# Designing a minibinder against desulfoferrodoxin, one substitution at a time

An arginine rises from a strand of our target, desulfoferrodoxin from Actinomycetota. Like any arginine, it has a positively charged tip on a long hydrocarbon stem. The rest of the site includes strands bearing valine, leucine and isoleucine, short loops, and a proline-containing tail.

The target sequence: MADAPTAGARLRNEATGVEVILVKAPTEPGLEIRPGGPVAIGKRYTCPACAAQALVVKPGAGELVCHDAVMELAQARPLPSSD

The starting design, a 94-residue helical minibinder: SPEEERIIKQIRRLLRELIKRYPYKDAMYNVGELVEEGHLKIAIVNIEAVIAHIKNMVVKNAKKLSKKELEKYKELIIKLKQLLDLVKRLLAAQ

Predicted starting complex, target first:
């Protein structure tokens, strides 16, 4: 039975060298890496349809696709300040 | 727990230094978010990935980097290893 990947899973595309780890799992199988991009080390990308999140651990000339849409760069929130 | 809160404050302080003084600030903001969200194992992988990336980039570009730039990257790796240790300690405290 084919299942969507889970949080913590790693995905790699050999042609681009891009590798990601899932922070939040997609709702369906099909999240993939294609030539394109690029994507940058340590940045998080989100699926516009299902809120899956992937963290780039190896950068390269690739793009992340989920639900047939290119995943969008997530804007990092500021660090909590002290009181 | 009080121990966890102390470690989180140390992590935040080191992250602010990393963001202010070194390249890869977007990756450090993301480490901060992962820690605040409780995704500590993923934060560890992120830090390890950044360290490996910097080492690879330095090796590939050694002839193009000045001695001062090399020392800066060496300092950055040391601080990233300190951050890694703090996040690992936070994980162990849970």

That arginine is target R44, and it faces helix 2 of the binder. Helix 1 lies against target L79 and P80 in the tail, while helix 3 runs across target I21, L55 and V57.

A script picks each substitution and applies it to the parent, meaning the best design so far. Every structure and verdict here comes from computational prediction, with no affinity measured at the bench.

## E37->Q

Swapped into the parent, E37->Q does not appreciably alter predicted binding. Binder E37, on helix 2, forms a salt bridge with target R44. Glutamine has a similar shape without the charge and finds no lasting partner, while binder L34 and H39 lose touch with target V23. The bridge seems dispensable, perhaps because binder E33 also pairs with the arginine. The parent keeps E37.

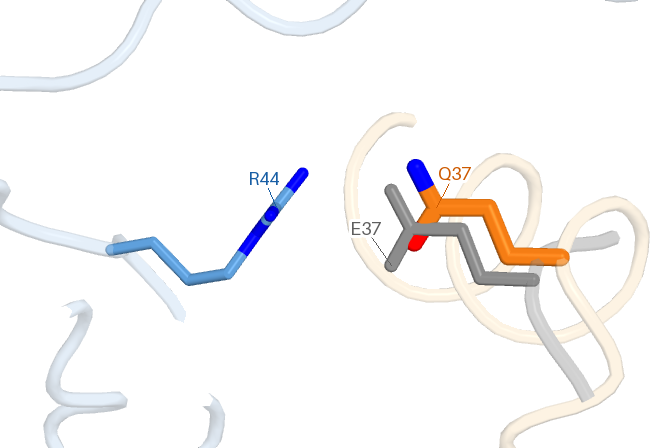
E37->Q beside target R44, with the old side chain in gray, the new one in orange and the target in blue. These views use one predicted model apiece and draw its polar contacts as dashes; the description keeps to bonds found in a majority of the models.

## V45->I

In this variant, V45->I leaves the modelled binder about as sticky toward the target as before. Binder V45, on helix 3, rests against target I21. Isoleucine adds a carbon but only grazes target R10, I21 and V57, so the extra bulk apparently buries little. A salt bridge also appears between binder E33 and target R77, with no net benefit. V45 stays.

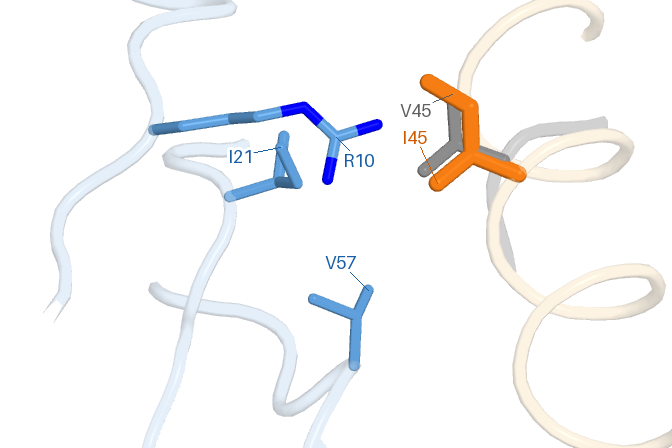
V45->I with target R10, I21 and V57.

## L34->D

Under L34->D, predicted binding is essentially unaffected. Binder L34, on helix 2, lies against target V23 and R44, and aspartate trades that packing for a salt bridge to the arginine. Binder E33 and E37 lose their own bridges to it, and binder H39 leaves target V23. The new acid seems merely to take over from its neighbours, and it is not carried forward.

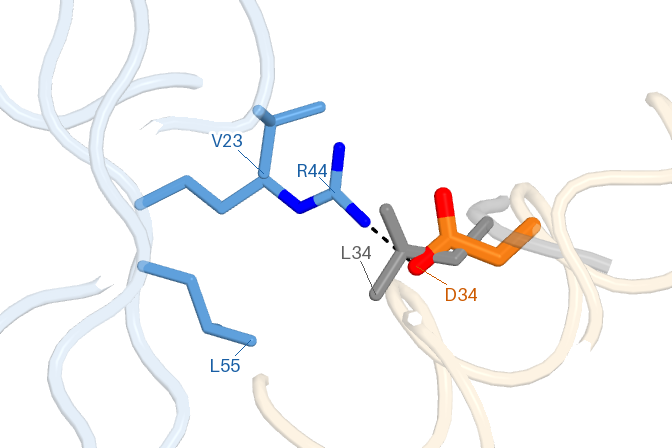
L34->D with target V23, R44 and L55.

## D85->E

Once D85->E is introduced, the design is expected to bind neither more tightly nor more weakly. Binder position 85 is on helix 4, where neither acid holds a contact with the target. Binder E33 and E37 gain salt bridges to target R77, a distant shift with no obvious link to the substitution. The parent is unchanged.

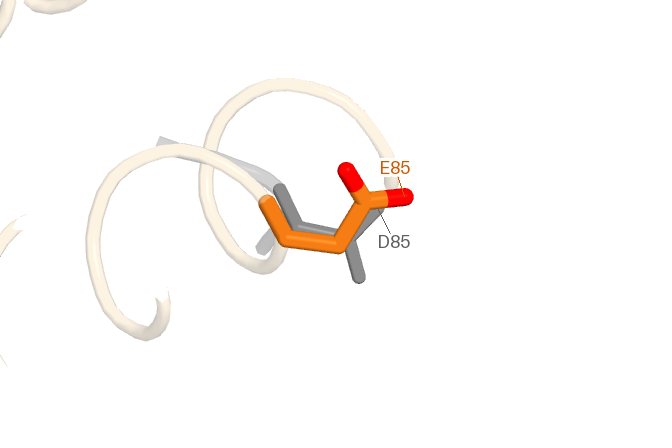
D85->E, with no target residue near enough to draw.

## N30->Y

If the binder takes on N30->Y, its engagement with the target is predicted to be impaired. Binder N30, on helix 2, hydrogen-bonds to the backbone of target G42. Tyrosine instead bonds to the backbone of target A74 and leans on target K43, A74 and A76.

Meanwhile, binder R16 loses its packing with target L79, and binder L34 and H39 lose theirs with target V23. The ring probably disturbs more than its new contacts repay, and N30 stays.

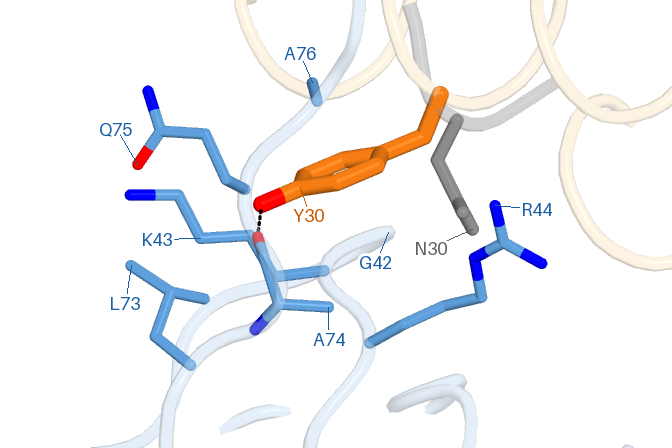
N30->Y among target residues including G42, K43, A74 and A76.

## L34->M

Placed in the parent, L34->M makes no real difference to computed binding. Where the helix 2 leucine touches target V23 and R44, the more flexible methionine touches target R44 and L55. Binder E37 loses its bridge to target R44, and binder H39 its contact with target V23. With both aspartate and methionine tolerated, this position looks permissive. The parent retains leucine.

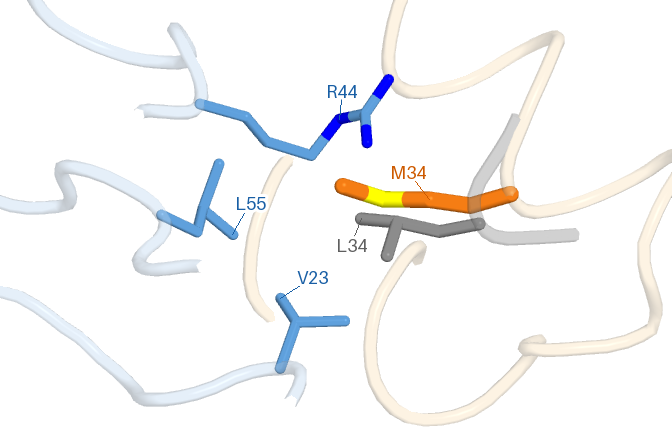
L34->M with target V23, R44 and L55.

## N46->L

In this variant, N46->L renders the modelled binder far stickier toward the target. Binder N46, on helix 3, sits against target L55, and leucine keeps that partner. The likely difference is chemical: burying an amide against hydrocarbon costs it hydrogen bonds to water, whereas burying leucine there is favorable.

The surroundings adjust too. Binder N30 now reaches target L55 and binder V50 meets target I41, while packing is lost between binder A27 and target G42 and between binder L34 and target R44. This variant becomes the parent.

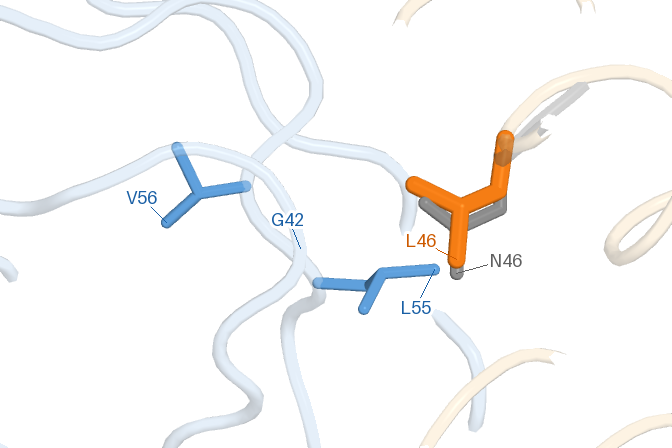
N46->L with target G42, L55 and V56.

## V50->T

Under V50->T, predicted binding stays level with that of the new parent. Binder V50, on helix 3, presses against target I41. Threonine, which replaces a methyl group with a hydroxyl, only brushes it, and binder R16 stops packing against target S82. This tolerance suggests that the valine's contact is not the main source of the gain from N46->L. V50 remains.

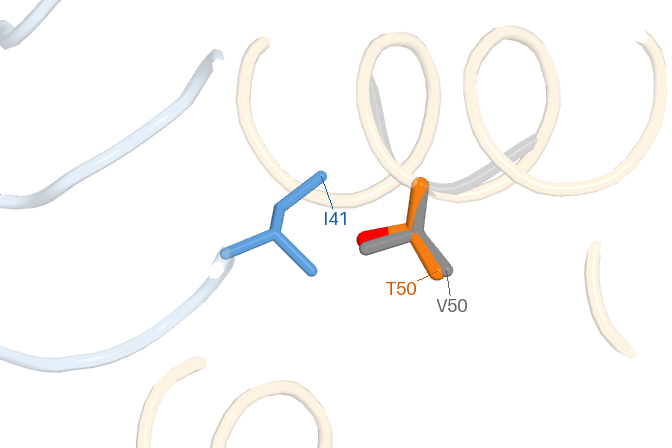
V50->T beside target I41.

## N30->Y on the L46 parent

Once N30->Y is introduced into this parent, the design becomes a much weaker binder in the prediction. Here binder N30 hydrogen-bonds to target R44 and the backbone of target G42, and it touches target L55. Tyrosine lies against target R44 and L55 but makes neither bond.

Binder R16 also loses its hold on target S82, and binder E37 its bridge to target R44. Packing appears to be a poor replacement for the small amide's polar contacts, and the substitution is dropped.

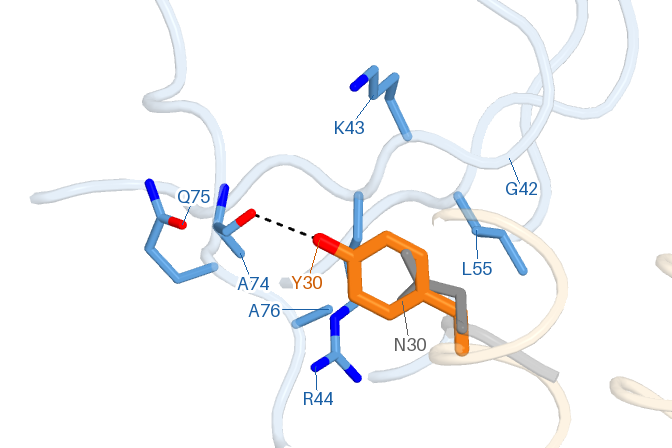
N30->Y among target residues including G42, R44 and L55.

## E33->F

If the binder takes on E33->F, its engagement with the target is expected to be enhanced. Binder E33, on helix 2, looks well placed: it forms salt bridges with target R44 and R77, touches target A76 and R77, and hydrogen-bonds to the latter's backbone. Phenylalanine gives up the polar bonds and settles against both arginines.

An aromatic face can cover an arginine's stem or attract its charged group, and it sheds water more easily than a carboxylate, which may explain the gain. Nearby, binder E37 switches its bridge from target R44 to R77, binder N30 gains packing with target R44, and binder L34 reaches target L55. The parent now carries F33 and L46.

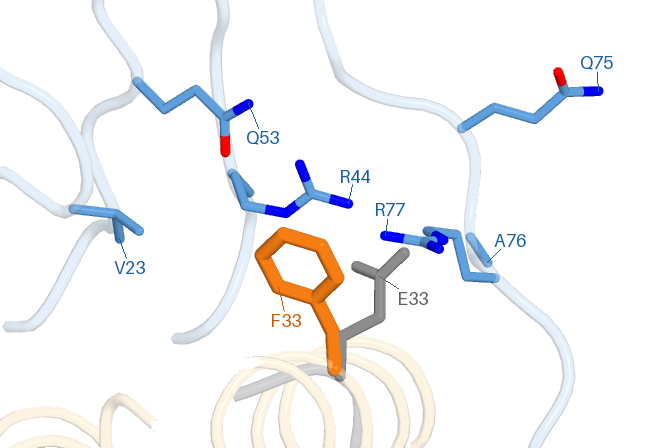
E33->F among target residues including R44, A76 and R77.

## V50->L

Swapped into this parent, V50->L leaves predicted binding much as it is. Leucine covers target I41 from helix 3 just as valine does, while binder L34 slips off target L55. The larger side chain finds no additional partner and is not kept.

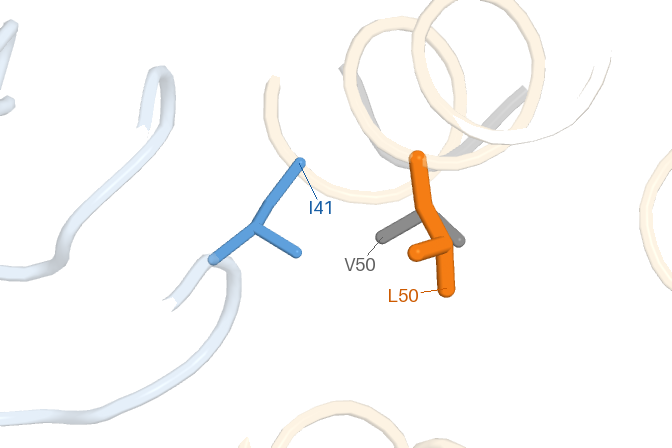
V50->L beside target I41.

## V50->M

Here V50->M makes the modelled binder no more or less sticky toward the target. Methionine also preserves the contact with target I41. Binder Y29 picks up target P78, and binder L34 again loses target L55. Since threonine, leucine and methionine all roughly match valine, position 50 seems to demand no exact fit. Valine stays.

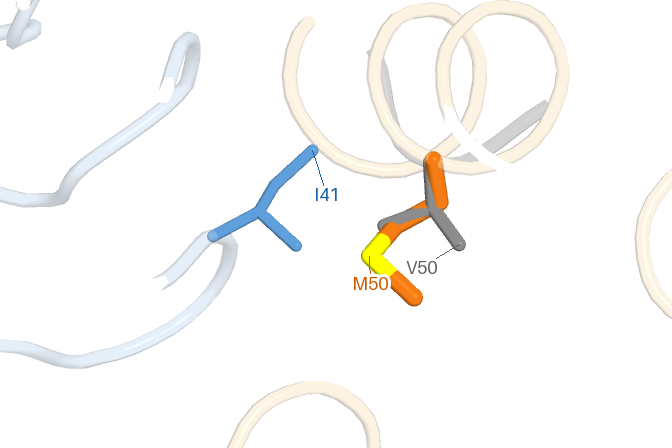
V50->M beside target I41.

## L76->I

Under L76->I, computed binding is effectively unchanged. This substitution moves a side-chain branch on binder helix 4, where neither residue has a lasting contact with the target. The interface contacts stay the same, and so does the parent.

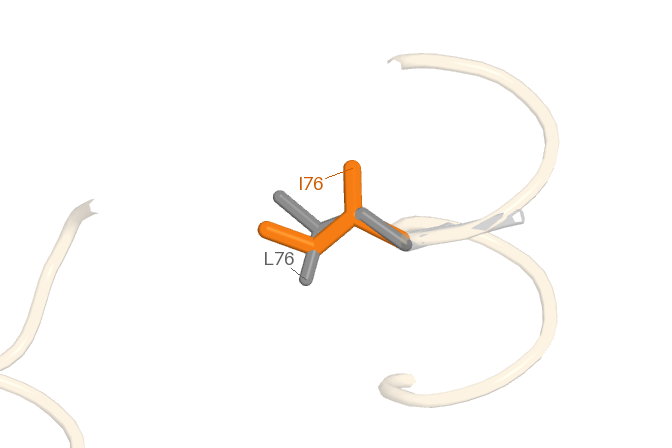
L76->I, with no target residue close enough to show.

## N30->Y on the F33 and L46 parent

With N30->Y introduced here, the design is predicted to be a far weaker binder. Tyrosine spreads over target V23, R44 and L55, but the asparagine's hydrogen bonds to target G42 and R44 are gone. Binder F33 comes off target R44, and binder R12 and R16 lose their contacts with target P80, although binder Y29 gains packing along target R77, P78 and L79.

In all three backgrounds, tyrosine removes the bond to the target G42 backbone and unsettles helix 1 contacts with the tail. Both lost bonding and excess bulk are plausible causes. N30 is retained.

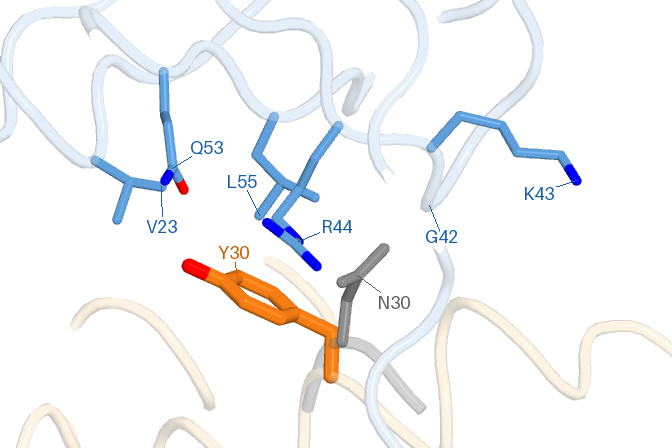
N30->Y among target residues including V23, G42, R44 and L55.

## I19->V

If the binder takes on I19->V, its predicted engagement with the target is preserved. Binder I19, on helix 1, rests on target L79, and the shorter valine still reaches it. Binder Y29 also meets that leucine, possibly making up for the missing carbon. The parent keeps I19.

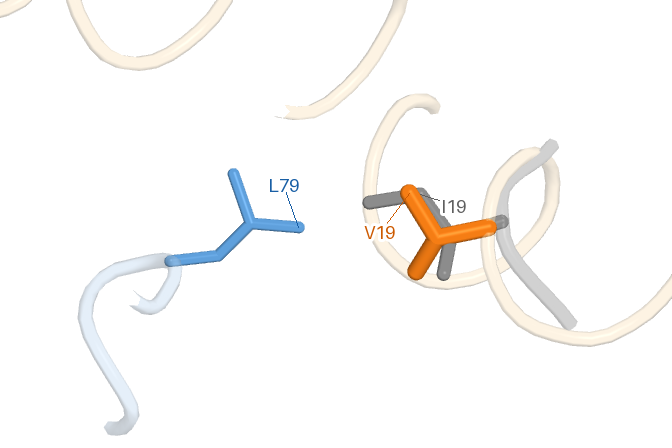
I19->V beside target L79.

## Y24->W

Put into the parent, Y24->W does not noticeably shift predicted binding. Binder Y24, in the loop between helices 1 and 2, lies against target I41. Tryptophan only skims that residue, while binder Y29 gains contact with target L79. A bigger ring seems to offer nothing extra here, so Y24 stays.

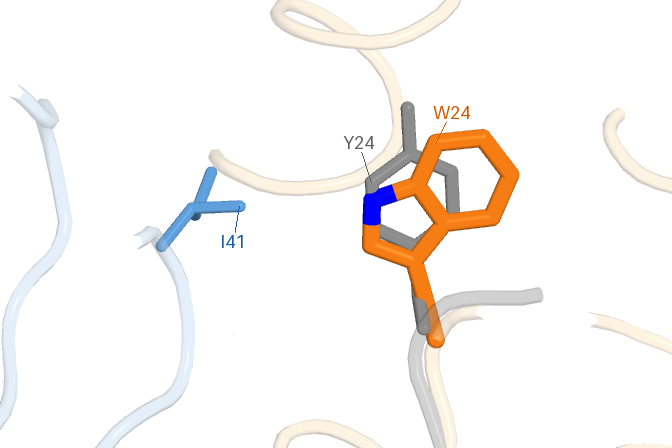
Y24->W beside target I41.

## A27->N

In this variant, A27->N renders the modelled binder much less sticky toward the target. Binder A27, on helix 2, sits against target G42, whose lack of a side chain allows a close approach. Asparagine keeps that contact and even adds a hydrogen bond to the glycine's backbone.

However, binder Y24 and V50 both lose target I41, and binder L34 loses target L55. The larger residue may wedge the surfaces apart, costing more than the bond provides. The parent keeps alanine.

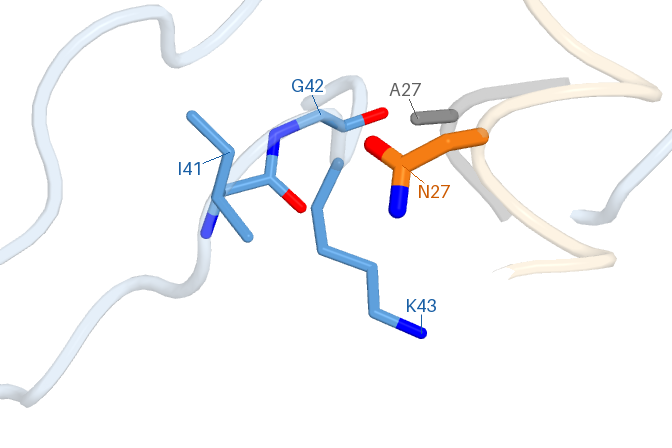
A27->N with target I41, G42 and K43.

## The design with N46->L and E33->F

The best design overall carries N46->L and E33->F. Its predicted binding is far better than that of the starting design, and its interface is modelled with confidence.

Its sequence: SPEEERIIKQIRRLLRELIKRYPYKDAMYNVGFLVEEGHLKIAIVLIEAVIAHIKNMVVKNAKKLSKKELEKYKELIIKLKQLLDLVKRLLAAQ

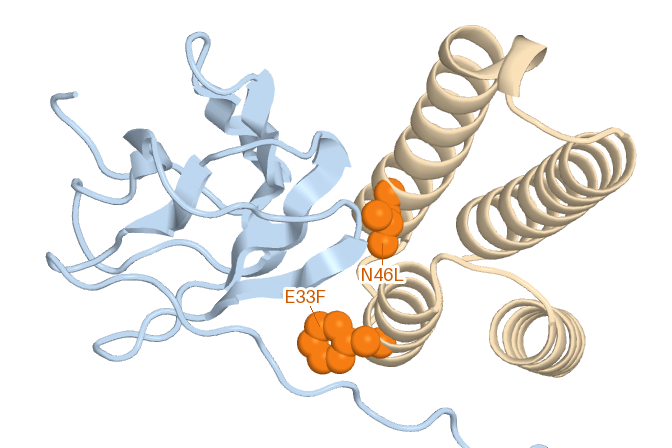
The whole final complex, with the target in pale blue, the binder in pale orange and the substituted side chains F33 and L46 as orange spheres.

## What this target wants from a binder

The predictions favor a nonpolar side chain at binder position 46, where leucine against target L55 brings the largest gain. At position 33 they favor an aromatic ring against target R44 and R77, even over a glutamate that pairs with both charges.

Near target G42, they favor compact residues: alanine at binder position 27, and at position 30 an asparagine that can hydrogen-bond to the glycine's backbone and to target R44. The substitutions to avoid are A27->N and N30->Y. Both suggest that added bulk is costly here, though only one replacement is tested at each position.

Around this core, the modelled interface sets binder L15 and I19 against target L79, binder I42, V45 and A49 along target I21, V23 and V57, and binder Y24, V50 and H53 against target I41. The substitutions tried at binder positions 19, 24, 34, 37, 45 and 50 make little difference, as do those on helix 4. Above all, the predictions favor a binder that combines L46 and F33 with the close fit of A27 and N30.